Engineer: How does a binder hold on to an exposed strand that offers backbone hydrogen bonds but is studded with arginines? That is the problem posed by this site on an Ig-like domain-containing protein from an Erysipelothrix species.

The target sequence is: MRYPNPTVTVDKVENPTKIEATPAIAESSLKWVIKSGTTDIKSGTGSIITEDLKGLADGSYTVVFTERSPRGFNQRCSERFYSESTD

The starting minibinder, 92 residues long, is: SIKQVGGLRLELDADDGTYLMIELSIDKLSDDVYRASAFMFFRRGGKENSAKETATVSKSEIKETLENFIPRLLKKLGAEDIYEFTQNVPIQ

Analyst: Every structure and outcome here is predicted, and none rests on a binding measurement. The binder's first strand pairs with the target's: binder Arg9, Glu11, Asp13 and the loop residue Asp15 make backbone hydrogen bonds with target Ser78, Arg76, Asn74 and Gly72, respectively. Binder carboxylates form salt bridges with target Arg68, Arg76 and Arg80.

Engineer: The first round changes binder Leu10 to Val. The leucine, on the pairing strand, rests against target Asn5 and Cys77. Does the variant gain or lose affinity?

Analyst: It is predicted to lose affinity. No reliable bound arrangement emerges, so I can only infer that valine is too short to fill the space.

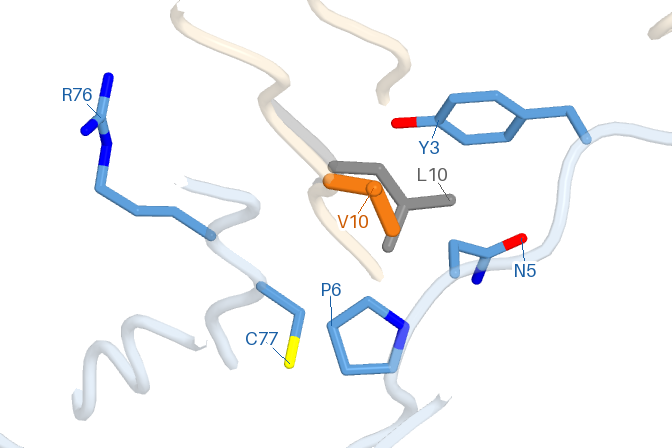
Leu10 to Val, with the old side chain gray, the new one orange, and target residues including Asn5 and Cys77 blue. Throughout, dashed lines are the polar contacts of just the one model drawn; the text follows the consensus of the predictions, so the two can differ.

Engineer: Binder Gly7, on the same strand, just grazes target Glu79. Gain, loss or no change from Gly7 to Trp?

Analyst: A large predicted gain, making this the parent, the best design so far and the basis for further substitutions. The indole lies against target Ser78, Glu79 and Arg80, probably burying surface that glycine leaves open. The binder also shifts: its Tyr83 and Thr86 reach target Asn5, which Leu10 leaves, and its Glu84 pairs with the backbone of target Tyr3.

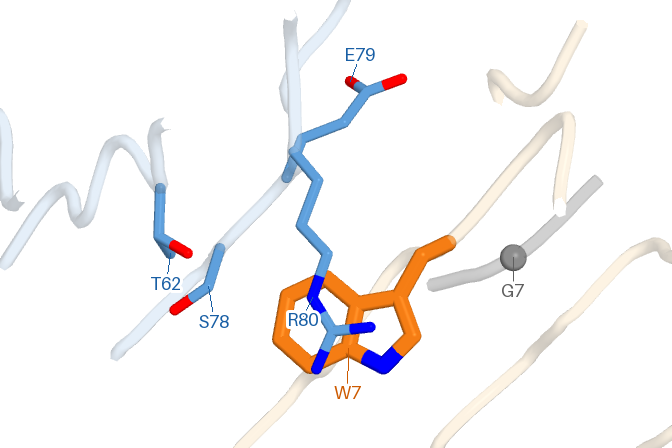
Gly7 to Trp, beside target Thr62, Ser78, Glu79 and Arg80.

Engineer: Binder Leu10 still touches target Cys77. True or false: changing Leu10 to Phe would outperform the parent.

Analyst: True, as modelled, and Phe10 is carried forward. It keeps the Cys77 contact, while binder Leu8 meets target Glu79 and binder Glu84 gains a backbone bond with target Asn5. The larger ring may help seat its neighbours.

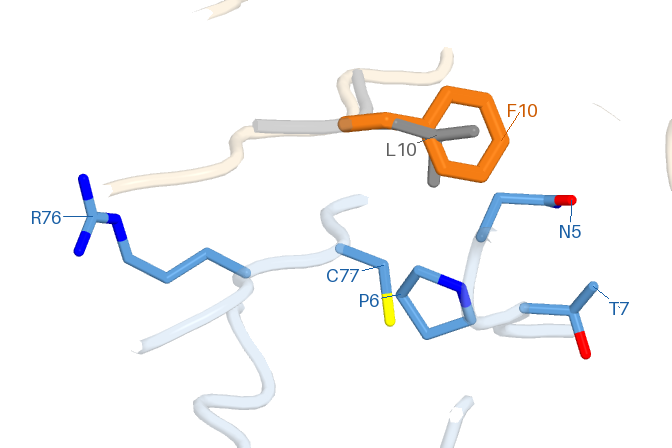
Leu10 to Phe, near target Asn5, Pro6 and Cys77.

Engineer: Binder Trp7 now spans target Thr62, Ser78, Glu79 and Arg80. Could Trp7 to Phe cost the binder some grip?

Analyst: Yes, the predicted grip loosens, so tryptophan stays. Phe7 reaches only Arg80, which suggests the patch needs the broader ring. Elsewhere, binder Phe10 picks up target Pro6, but binder Asp13 loses its salt bridge to target Arg76.

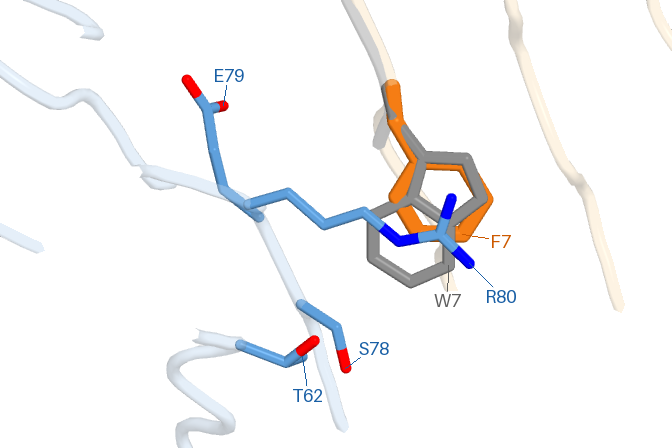
Trp7 to Phe, with target Thr62, Ser78, Glu79 and Arg80.

Engineer: Binder Ile82, in the second helix, makes a backbone hydrogen bond with target Tyr3. Does Ile82 to Leu gain or lose affinity?

Analyst: It gains predicted affinity and joins the parent. Leu82 has no lasting target contact, but binder Glu84 now forms a salt bridge with target Arg71, and binder Phe85 leans on that arginine. Local rearrangement may explain the gain, despite apparent costs: binder Leu12 leaves target Tyr3 and Gln75, binder Glu80 loses its bond to target Arg2, and binder Arg9 nears the positive target Arg80.

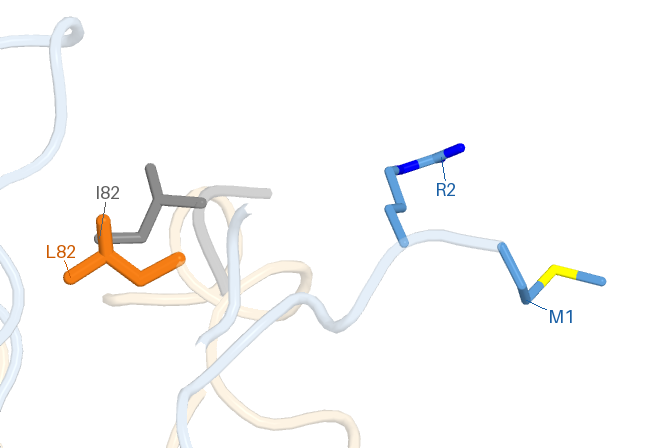
Ile82 to Leu, with target Met1 and Arg2.

Engineer: Binder Leu8, on the pairing strand, only brushes target Val8, Ser78 and Glu79. Gain, loss or no change from Leu8 to Met?

Analyst: No change is predicted, so the parent stands. Methionine skims Ser78 and Glu79, apparently burying little more than leucine. Binder Phe85 also meets target Tyr3.

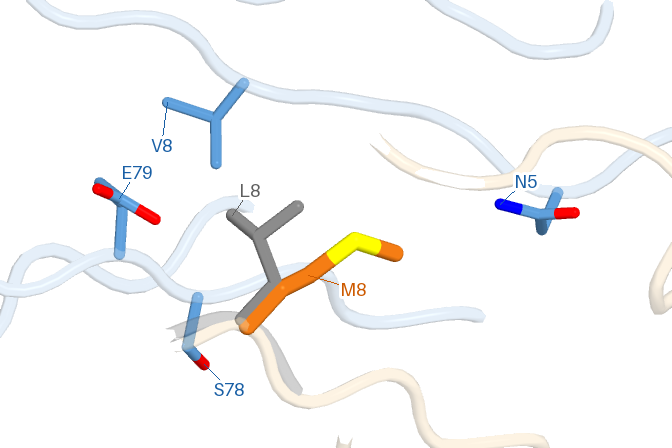
Leu8 to Met, near target Val8, Ser78 and Glu79.

Engineer: Binder Gln4, early in that strand, hydrogen-bonds to target Arg80. True or false: Gln4 to Arg would beat the parent.

Analyst: False, the two are expected to tie, and Gln4 stays. The hydrogen bond gives way to neighbouring positive charges, so this contact seems to matter little.

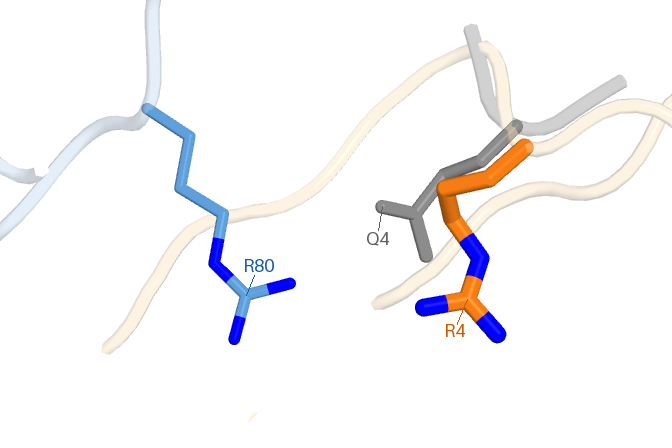
Gln4 to Arg, beside target Arg80.

Engineer: Binder Asn88, in a loop, has a backbone hydrogen bond to target Asn5 and touches target Thr7. Could Asn88 to Arg loosen the grip?

Analyst: No, the modelled grip stays as before. Arginine keeps those contacts and adds target Pro4, perhaps too superficially to help. The parent retains Asn88.

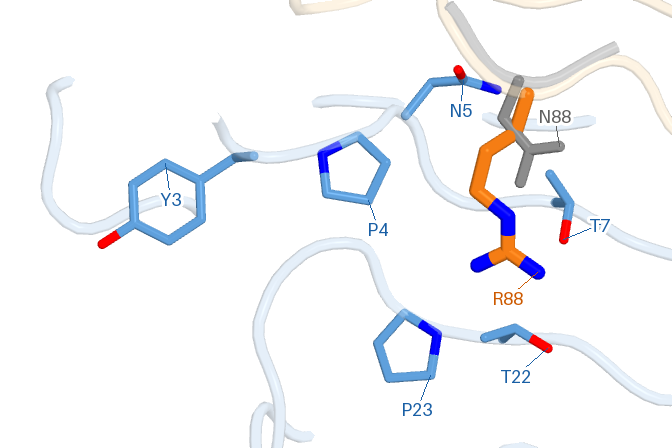
Asn88 to Arg, with target Pro4, Asn5 and Thr7.

Engineer: Back to binder Leu8 and its light touch on target Val8, Ser78 and Glu79. Does Leu8 to Phe gain or lose affinity?

Analyst: Neither; computed affinity is conserved, and leucine stays. The ring settles against target Thr7, Val8 and Cys77. The contacts don't explain why that closer packing earns nothing.

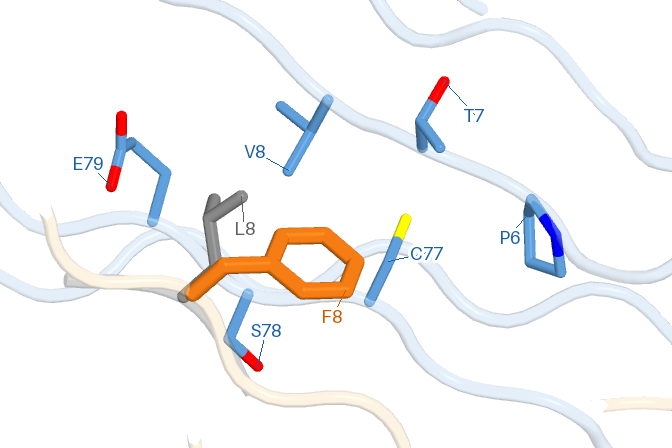
Leu8 to Phe, near target Thr7, Val8 and Cys77.

Engineer: Gain, loss or no change from binder Leu8 to Glu, which puts a charge where leucine grazes target Glu79?

Analyst: No predicted change, and the parent is kept. Glu8 sits near the similarly charged Glu79, and binder Gln87 loses its backbone bond to target Asn5. Position 8 looks tolerant of quite different chemistry.

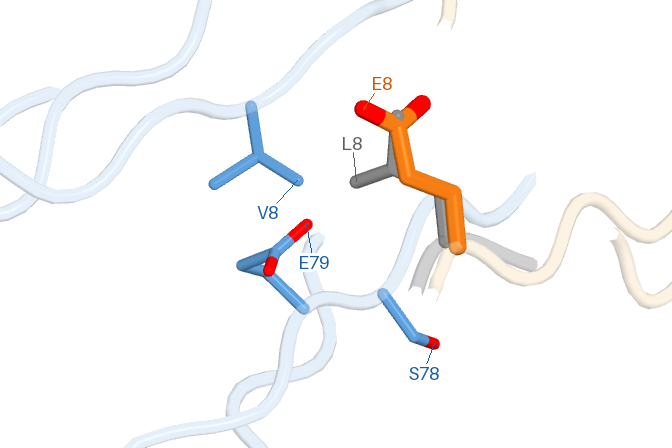
Leu8 to Glu, with target Val8, Ser78 and Glu79.

Engineer: Binder Arg9 pairs with the backbone of target Ser78 and lies close to target Arg80. True or false: Arg9 to Glu would outperform the parent.

Analyst: False, it is predicted to underperform. The backbone bond survives and the like-charge pairing disappears, but no salt bridge replaces it. These contacts leave the loss unexplained.

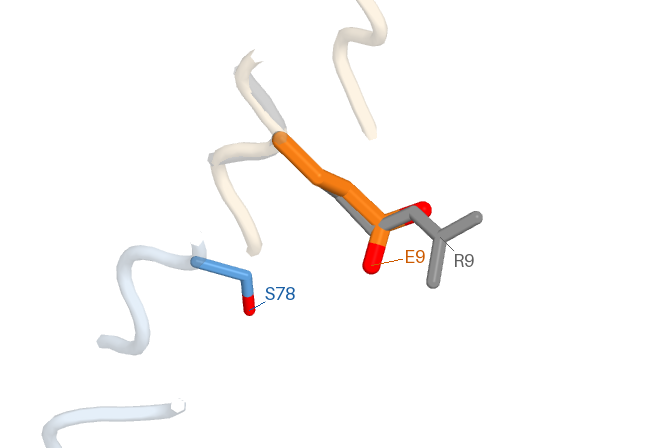
Arg9 to Glu, opposite target Ser78.

Engineer: In the current parent, binder Phe10 makes only glancing contact with target Asn5, Pro6 and Arg76. Could Phe10 to Met cost some grip?

Analyst: Yes, the predicted grip loosens sharply. Methionine rests against Asn5, but binder Glu84 and Phe85 lose target Arg71, and binder Gln87 loses its bond to Asn5. With valine ranking below leucine and phenylalanine above it, I infer that a bulky, rigid side chain here supports the loop carrying those binder residues.

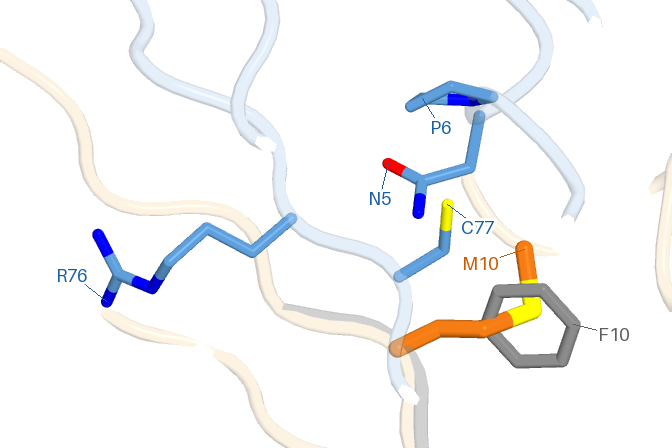
Phe10 to Met, near target Asn5, Pro6, Arg76 and Cys77.

Engineer: Binder Asp13 pairs with the backbone of target Asn74 and forms a salt bridge with target Arg76. Does Asp13 to Lys gain or lose affinity?

Analyst: It loses affinity in the prediction. The backbone bond holds and binder Phe85 gains target Tyr3, but Arg76 loses its salt bridges to both this position and binder Glu11. A positive charge probably disrupts the acidic cradle around that arginine.

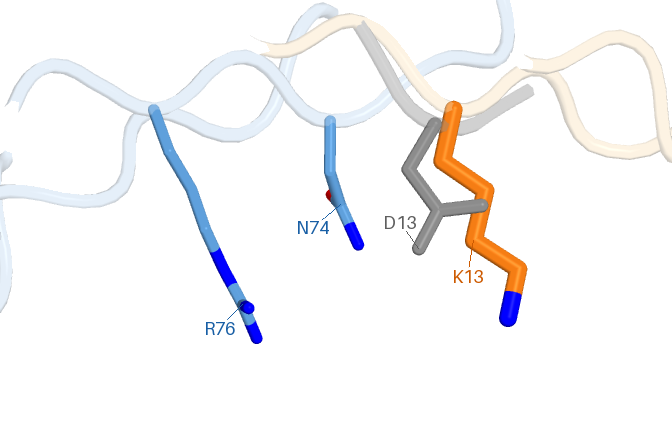
Asp13 to Lys, beside target Asn74 and Arg76.

Engineer: Binder Glu11 holds target Arg76 through backbone pairing, packing and a salt bridge. Gain, loss or no change from Glu11 to Arg?

Analyst: A large predicted loss. There is no dependable bound structure to inspect, though repulsion between facing arginines is a plausible cause.

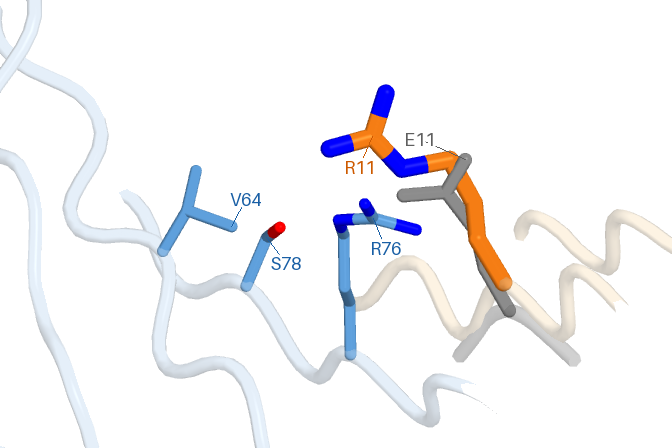
Glu11 to Arg, with target Val64, Arg76 and Ser78.

Engineer: True or false: binder Glu11 to Trp, trading the carboxylate on target Arg76 for an aromatic ring, would beat the parent.

Analyst: False, it is expected to fall far short, again without a trustworthy bound arrangement. Tryptophan can stack on arginine, but here it removes the complementary charge and may be too bulky.

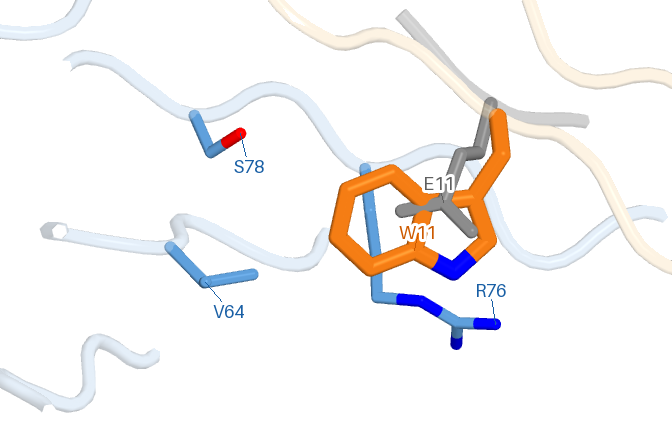
Glu11 to Trp, with target Val64, Arg76 and Ser78.

Engineer: Binder Glu11 to Gln puts a neutral side chain of similar shape opposite target Arg76. Could that weaken the grip?

Analyst: Yes, the computed grip loosens, though less than with arginine or tryptophan. Backbone pairing and packing persist, and only the salt bridge goes. That points to the charge itself contributing, and Glu11 stays.

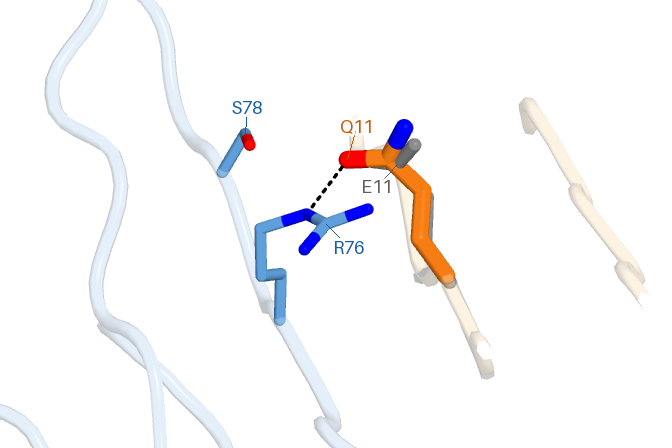
Glu11 to Gln, beside target Arg76 and Ser78.

Engineer: Binder Arg9 still pairs with target Ser78, near target Arg80. Does Arg9 to Tyr gain or lose affinity?

Analyst: It loses a great deal of predicted affinity. The backbone bond remains, binder Leu12 gains target Gln75, and binder Phe85 trades target Arg71 for Tyr3. That trade may hurt, but glutamate loses without it, so the preference for arginine remains unexplained.

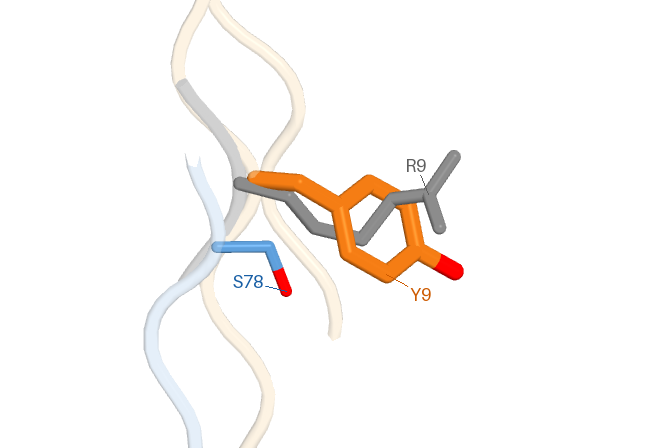
Arg9 to Tyr, opposite target Ser78.

Engineer: Which design comes out best overall?

Analyst: The one combining Gly7 to Trp, Leu10 to Phe and Ile82 to Leu. It is predicted to bind far better than the start, with a confidently modelled interface.

Its sequence is: SIKQVGWLRFELDADDGTYLMIELSIDKLSDDVYRASAFMFFRRGGKENSAKETATVSKSEIKETLENFIPRLLKKLGAEDLYEFTQNVPIQ

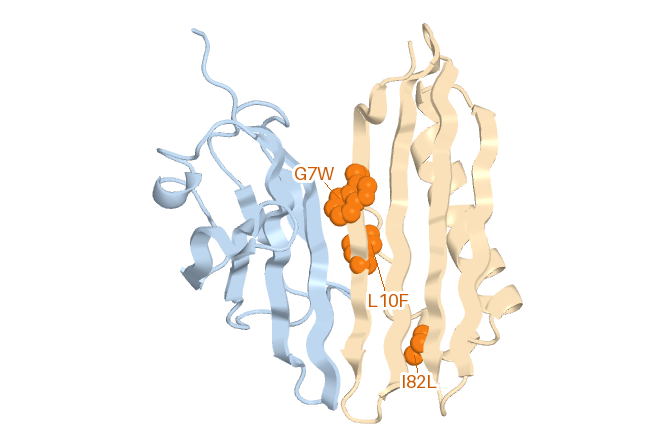
The whole final complex, with the target pale blue, the binder pale orange, and side chains that differ from the start as orange spheres.

Engineer: So what does this target want from a binder?

Analyst: The predictions favor a strand paired with the target backbone from Gly72 to Ser78, with acidic side chains at binder positions 11 and 13 facing target Arg76. They favor a broad aromatic at binder position 7, covering target Thr62 and Ser78 through Arg80, and phenylalanine at binder position 10. That ring and binder Leu82 seem to act indirectly, helping binder Glu84 and Phe85 engage target Arg71. Binder Leu12 on target Phe73 and binder Asp15 on target Arg68 also belong to the interface, though no substitution tests them.

Binder positions 4, 8 and 88 tolerate the substitutions tried, without predicted benefit. The predictions argue against smaller side chains at 7 or 10, removing or reversing the charge at 11, and a positive charge at 13. They also favor keeping binder Arg9 over glutamate or tyrosine, even though it sits beside a target arginine.